The target is a bacterial VOC family protein.

Target sequence: MRQSARTSPSSCAIASAVDRTRTVSLTFDHIHLISADPKAAAAWYEDILGGEIGADYTLRGAPQINVRLGGMTVIIRGRRPGEQPVSTRSMADFGVESERYSSHNEWGTDHFGYTYHGDLKAFCESIRAKGATFAVEPWEFSPGGLLCYVAAPDGVSIEIVQARS

Starting binder sequence: GEREVTIGIFRVRYGGVEFEILELIATFREENGRPVLRVRVRYRRLGSPDSSVRTRVLDLDPEELDIPPDADADTIFRKIDFELQELLLR

Structure prediction before any mutation:
Amino acid sequence: MRQSARTSPSSCAIASAVDRTRTVSLTFDHIHLISADPKAAAAWYEDILGGEIGADYTLRGAPQINVRLGGMTVIIRGRRPGEQPVSTRSMADFGVESERYSSHNEWGTDHFGYTYHGDLKAFCESIRAKGATFAVEPWEFSPGGLLCYVAAPDGVSIEIVQARS
Amino acid sequence: GEREVTIGIFRVRYGGVEFEILELIATFREENGRPVLRVRVRYRRLGSPDSSVRTRVLDLDPEELDIPPDADADTIFRKIDFELQELLLR
């Protein structure tokens, strides 16, 4: 069975082994973002996407602000003394004038995403009125399927997909 | 026995209010066969005419908050964040 049985023998094994799913217990905990201005970034998540700001403090010499957004913690942490974070994407790479944005252009983590439960186009217009900009405007990627990419502080791209129900 | 984690002494802002945390301690306990995380905080509100020191105790369910029994101070603080905020702003 399973992967394994292919290079020999075994066979039969074993459909009957006791499975203790409790031994594999991972849950999604947080996303850790580095920001040049954590307070401004946290305010953006609060004002634009409805995040809830929690602790704002200093941890090991750098500012940290915890934001709850959609049941997940977004950790927004400033640079430690002497560090110069590097990114291949900046805020200037977003928007209508940037023909170079692609959601397939960053090795590693390119973006993260949320499901929106409601009318995504109306939501996008409401956050645009608050000053949000988009890496990709909402569009229909399949019949009845809508998504967009919102341009977050510090070059972060956030995909928002409209729930189909 | 009970595992006790001292989170520390620091300043934190919640809801536009700055607090000075004078003591924050989390104790992993078992009560009636169930895990309990007891959080004791001694603090004062800064920038207020009433800056008296207060002590509060909060019993939390570490399983509901996804706090493993070997969690370090940073993890505990992050995971109790909104419960602590609610307590301090009350």
């Amino acid at each position: 069975m399973r992967q394994s049985a292919r290079t020999s023998p075994s066979s039969c094994a074993i459909a009957s082994a006791v499975d203790r799913t409790r031994t594999v217990s991972l849950t999604f905990d947080h996303i850790h973002l580095i920001s040049a201005d954590p307070k401004a970034a946290a305010a953006w998540y609060e004002d634009i996407l409805g995040g809830e700001i929690g602790a704002d403090y200093t941890l090991r010499g750098a500012p940290q602000i915890n934001v709850r957004l959609g049941g997940m913690t977004v950790i927004i942490r400033g640079r430690r003394p002497g560090e110069q974070p590097v990114s291949t994407r900046s805020m200037a790479d977003f928007g209508v004038e940037s023909e170079r944005y692609s959601s397939h252009n960053e090795w590693g983590t390119d973006h993260f995403g949320y499901t929106y439960h409601g009318d995504l186009k109306a939501f996008c217009e409401s956050i645009r009125a608050k000053g949000a900009t988009f890496a990709v405007e909402p569009w229909e990627f399949s019949p009845g399927g809508l998504l967009c990419y919102v341009a977050a502080p510090d070059g972060v791209s956030i995909e928002i997909v409209q729930a189909r129900s | 026995g009970e595992r006790e984690v001292t989170i520390g002494i620091f300043r934190v802002r919640y809801g536009g209010v700055e607090f000075e945390i004078l003591e924050l301690i989390a104790t992993f306990r078992e009560e009636n066969g169930r895990p309990v995380l007891r959080v004791r905080v001694r603090y004062r509100r800064l920038g207020s005419p009433d800056s008296s020191v207060r002590t509060r105790v909060l019993d939390l369910d570490p399983e509901e908050l996804d706090i493993p029994p070997d969690a370090d101070a940073d993890t505990i603080f992050r995971k109790i964040d909104f419960e602590l905020q609610e307590l301090l702003l009350r």

Nothing here has been tested at the bench, so all structures and all effects on binding are a model's predictions.

The first mutant carries R11->K, in the binder's second strand, where the arginine only grazes the target's Y57. Predicted affinity is essentially unchanged, and the starting design remains the template, meaning the best design so far and the one on which the next mutant is built. The lysine brushes Y57 just as lightly. Both side chains are long and positively charged, and with so little contact there is probably not much to tell them apart.

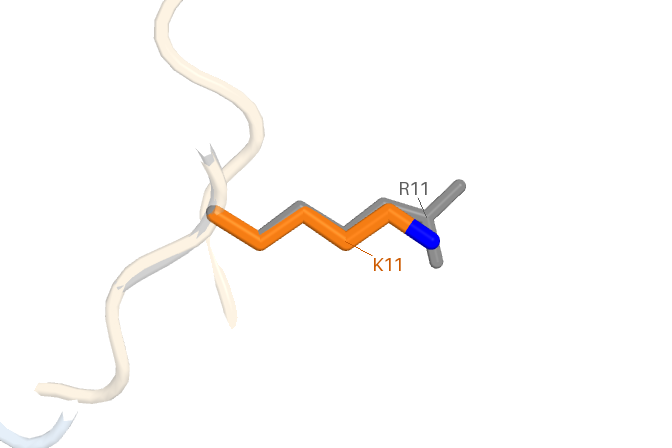
R11->K, with the old binder laid onto the new pose, the old side chain in gray and the new one in orange; target residues, blue in these close-ups, are too distant to be drawn here. The close-ups each come from a single predicted structure, whose polar contacts are dashed; the text follows the consensus of the predictions, so the two can differ.

Two substitutions come together in the next mutant, R13->Y in the second strand and Q85->R in the binder's helix. R13 makes a backbone-to-backbone hydrogen bond with the target's D56, but its positive charge sits near that of the target's K39. Q85 has only glancing contact with the target's I53 and G54.

Predicted binding is much stronger, and the double mutant becomes the template. Y13 keeps the backbone hydrogen bond and also rests against D56, with no charge to repel K39. R85 forms a hydrogen bond to the backbone of the target's I53. Relief of repulsion and a new polar anchor are both plausible sources of the gain, but because they arrive together, neither can be given the credit.

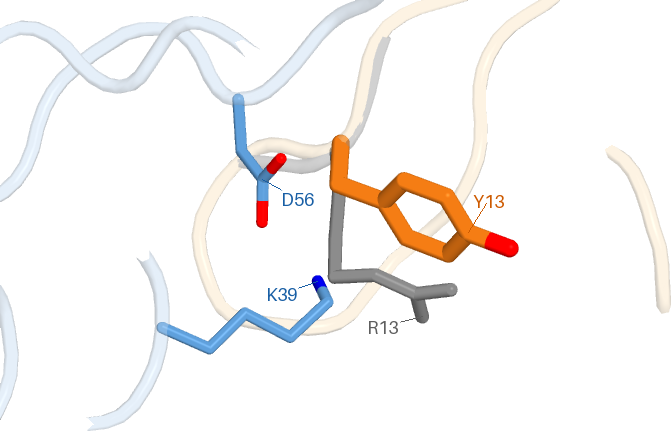
R13->Y, shown with the target's K39 and D56.

D66->A shortens a binder loop residue that hydrogen-bonds to the target's T27. The mutant is about level with the template by the score and is not kept. Alanine makes no lasting contact with the target, and the binder shifts its pose. The hydrogen bond to T27 seems to be dispensable, although the shift may mask a cost by allowing small adjustments elsewhere.

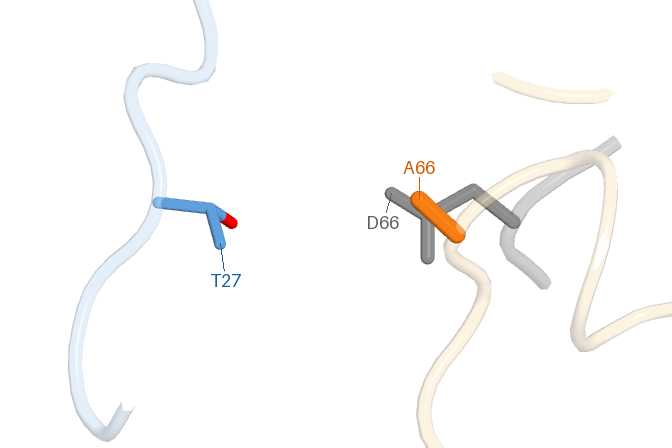
D66->A, shown with the target's T27.

Back in the binder's helix, D81->N replaces a carboxylate with an amide of nearly the same shape. The aspartate lies against the target's G54 and A55 and hydrogen-bonds to the backbone of A55. This substitution is predicted to destabilize the complex severely, so D81 stays.

The model cannot place the mutant on the target with any confidence, which leaves no new contacts to interpret. One possible reason is that a charged carboxylate accepts a hydrogen bond from a backbone NH more strongly than a neutral amide does. A swap that preserves size can still change the chemistry a site depends on.

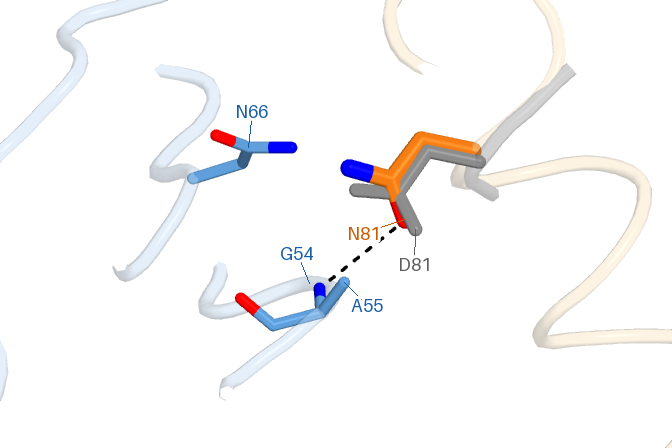
D81->N, shown with the target's G54, A55 and N66.

One helical turn farther along, R85->W puts a large aromatic ring in place of the arginine that hydrogen-bonds to the backbone of the target's I53. Predicted affinity is far lower, and the template keeps its arginine. Again, no reliable bound arrangement emerges. Tryptophan has no charge and much less flexibility, so it may be unable to offer a hydrogen bond to that backbone without crowding the surface around it.

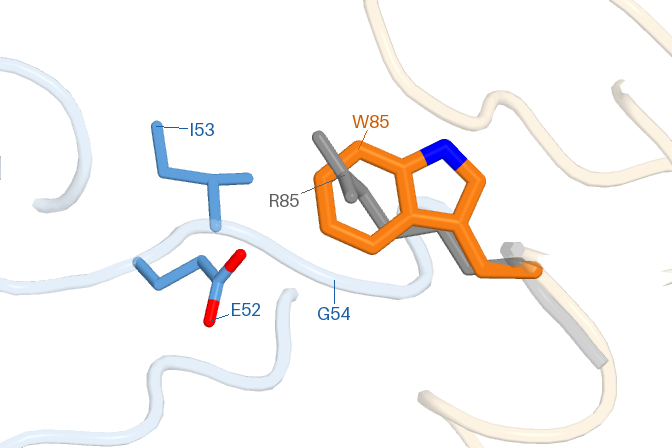
R85->W, shown with the target's E52, I53 and G54.

The substitution A73->P falls near the start of the binder's helix, at an alanine with no consistent contact with the target. It is predicted to stabilize the complex, and P73 is carried into the new template.

The proline does not engage the target either, so the contacts do not explain the gain. Proline restricts its own backbone and is often well suited to the first turn of a helix. It might steady the segment that presents the binder's D74, F77 and R78 to the target, but that is only an inference.

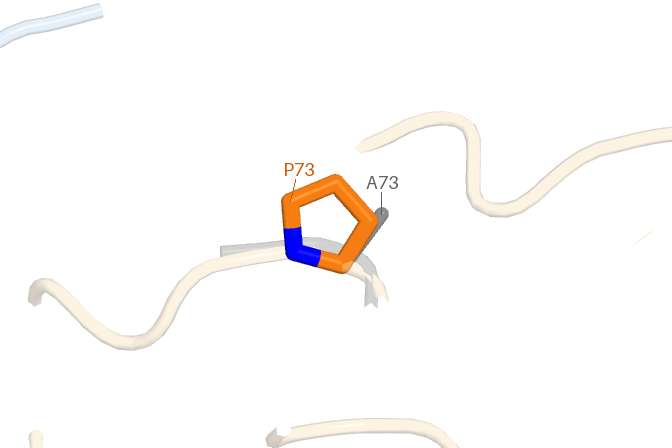
A73->P, with no target residue near enough to be drawn.

V12->P brings the same amino acid into the binder's second strand, where the valine nestles against the target's A55 and Y57. Predicted binding is weaker, and V12 is retained. The proline makes only faint contact with the target's A55, D56 and Y57, and the neighboring binder residue Y13 no longer leans on D56. Valine favors a strand conformation, whereas proline lacks a backbone NH and fits poorly into regular sheets. It probably disturbs the strand right beside its hydrogen bond to the target.

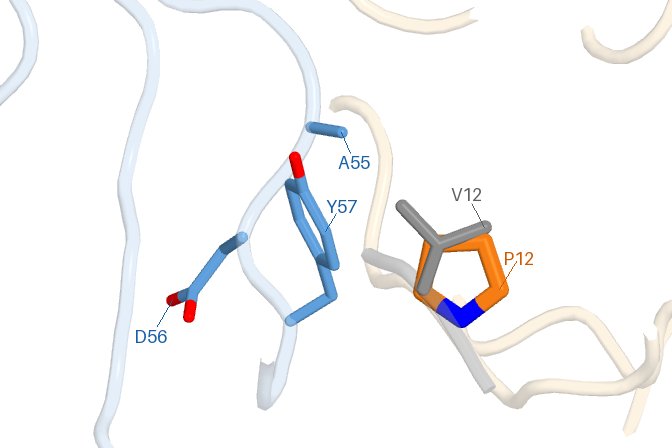
V12->P, shown with the target's A55, D56 and Y57.

With R85->P, the binder's helix again gives up the arginine that reaches the backbone of the target's I53. The mutant is far inferior by the score and is set aside. P85 has no sustained contact with the target. Nearby, the binder's F82 loses its contact with the target's I53 and settles against N66 and V67.

Proline cannot donate the hydrogen bond that arginine supplied, and this far into a helix it is also likely to bend or fray the backbone. The same residue that suits position 73 can therefore be a poor fit a few turns later.

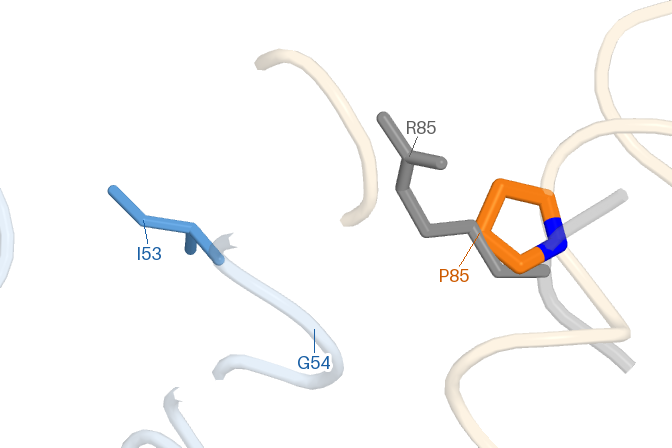
R85->P, shown with the target's I53 and G54.

V12->L tries a slightly larger hydrophobic side chain in place of the strand valine that sits against the target's A55 and Y57. There is little change in predicted affinity, and the template stays as it is. Leucine only skims the target's D56 and Y57, and the binder's Y13 loses its packing against D56.

These losses resemble those seen with proline, yet here they carry no clear penalty. That suggests proline's problem lies mainly in the backbone, and that the exact side-chain fit at position 12 matters less.

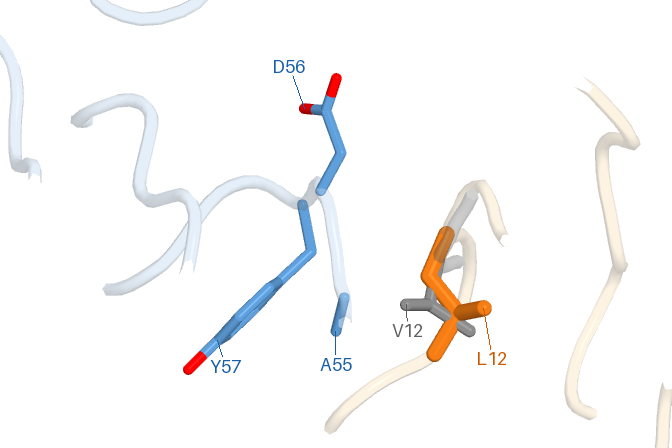
V12->L, shown with the target's A55, D56 and Y57.

In the binder's first strand, R3->S removes a long, charged side chain that has no regular partner on the target. Predicted binding holds about steady, and the substitution is not adopted. Serine finds no partner either, which fits a position that contributes little to the interface.

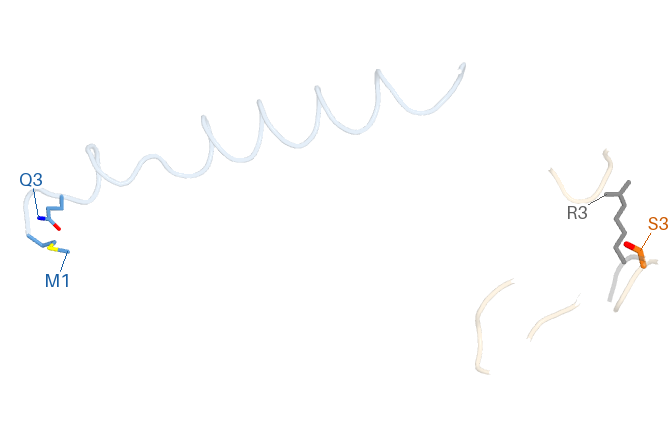
R3->S, shown with the target's M1 and Q3.

P69->E exchanges a binder loop proline, which makes no persistent contact with the target, for a flexible acidic residue. The complex is predicted to be about as stable as before, so P69 remains. The glutamate also stays out of the interface. Neither the added charge nor the freer backbone appears to matter much in this part of the loop.

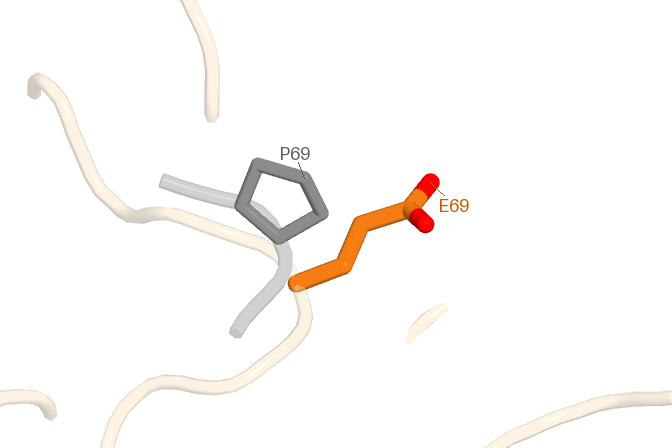
P69->E, with no target residue close enough to be drawn.

F77->W enlarges an aromatic residue of the binder's helix that presses against the target's A55 and Y57. Predicted affinity drops, and the template keeps its phenylalanine.

Locally the tryptophan looks attractive, since it preserves that packing and adds a hydrogen bond to Y57. The binder's F82 also picks up contact with the target's N66 and V67. However, the salt bridges from the binder's D74 to the target's R60 and from the binder's K79 to the target's D29 both disappear, and the binder's R78 comes away from the target's I75. The bigger ring probably nudges the helix out of position, costing more along its length than it gains at one spot.

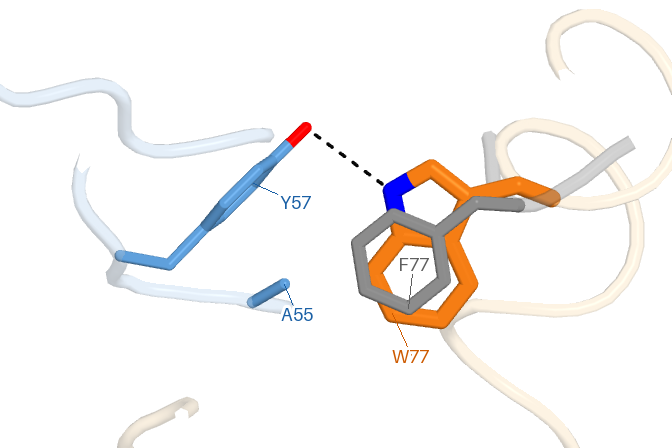
F77->W, shown with the target's A55 and Y57.

R85->K keeps the positive charge at the helix position where arginine hydrogen-bonds to the backbone of the target's I53. This mutant is superior by the score and takes over as the template. Lysine retains the bond to I53 and adds a salt bridge with the target's E52. Its slim chain and compact charged tip may let it serve both partners in a way that arginine's broad, flat end does not. Together with the tryptophan and proline mutants, this points to a site that prefers a flexible, positively charged hydrogen-bond donor.

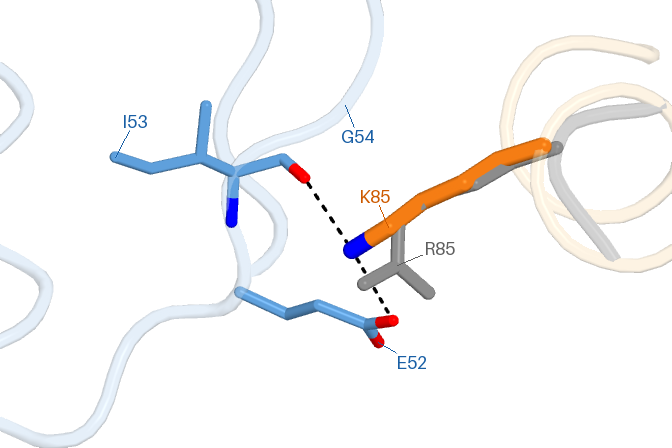
R85->K, shown with the target's E52, I53 and G54.

L24->I changes the branching of a hydrophobic side chain in the binder's third strand, at a position that does not engage the target. The predicted effect on binding is negligible, and L24 is left in place. Isoleucine makes no steady contact either, and the binder's fold presumably accommodates both isomers.

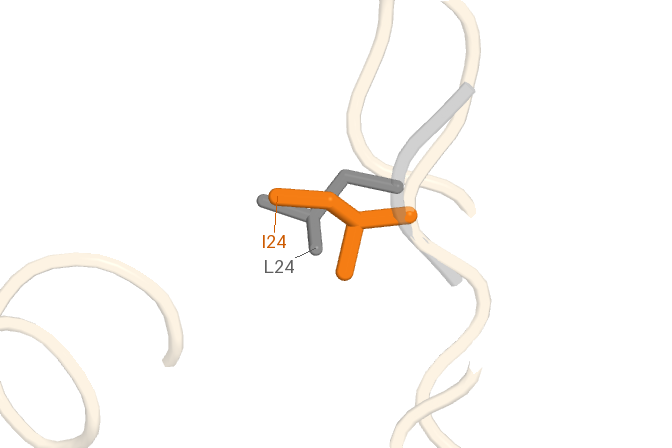
L24->I, with no target residue within drawing distance.

Another mutant pairs D66->F in the binder's loop with F77->L in its helix. In the current template, D66 hydrogen-bonds to the target's T27 while lying near the like-charged D29 of the target, and F77 rests on the target's A55 and Y57. Predicted binding is much weaker, and neither substitution is kept.

F66 lies against T27, while L77 loses contact with A55 and only just reaches Y57. The thinner packing at position 77 is a reasonable suspect, especially as alanine was tolerated at position 66. Still, a bulky phenylalanine in the loop could do harm that alanine does not, and this mutant cannot separate the two effects.

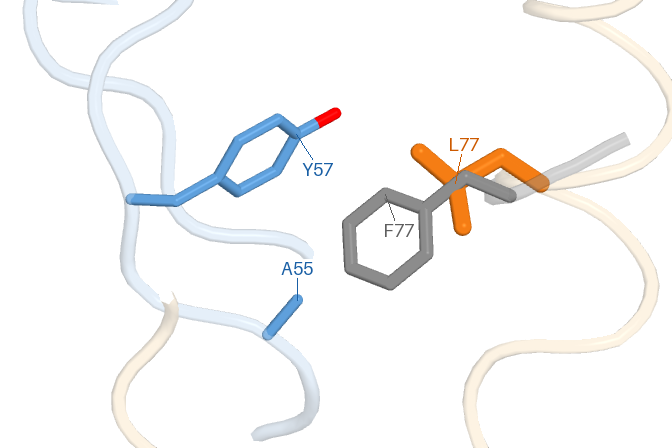
F77->L, shown with the target's A55 and Y57.

The best design overall is the template that carries R13->Y, A73->P and Q85->K, the last reached by way of arginine. It is far superior to the starting binder by the score, and its interface is predicted with confidence.

Final binder sequence: GEREVTIGIFRVYYGGVEFEILELIATFREENGRPVLRVRVRYRRLGSPDSSVRTRVLDLDPEELDIPPDADPDTIFRKIDFELKELLLR

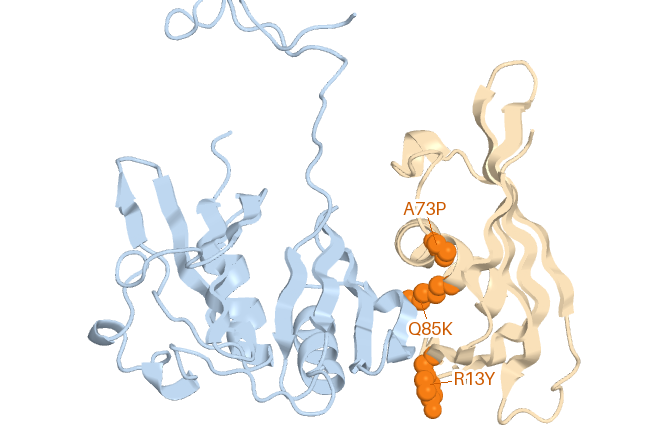
The whole final complex, with the target in pale blue, the binder in pale orange and the side chains that differ from the start as orange spheres.

The predictions favor a binder that grips the target's stretch from E52 to Y57 with both a strand and a helix. On the binder's strand, position 13 pairs its backbone with the target's D56, and tyrosine serves there without placing a positive charge near the target's K39. The binder's V12 and Y14 flank it and cover the target's G54, A55 and Y57. Position 12 accepts valine or leucine, but proline is best avoided.

On the binder's helix, the predictions favor phenylalanine at 77 against the target's A55 and Y57, aspartate at 81 to hydrogen-bond with the backbone of A55, and lysine at 85 to reach both E52 and the backbone of I53. The binder's F82, never varied here, spreads across the target's E52 to G54, V67 and R68. Salt bridges appear to help hold the helix in place, linking the binder's D74 to the target's R60 and the binder's R78 and K79 to the target's D29. Proline is favored at binder position 73, despite making no steady contact.

The substitutions to avoid, according to the predictions, are asparagine at binder position 81, tryptophan or proline at 85, tryptophan at 77, and leucine at 77 combined with phenylalanine at 66. The single substitutions tried at binder positions 3, 11, 24, 66 and 69 make little predicted difference, so these look like the places with the most room for variation.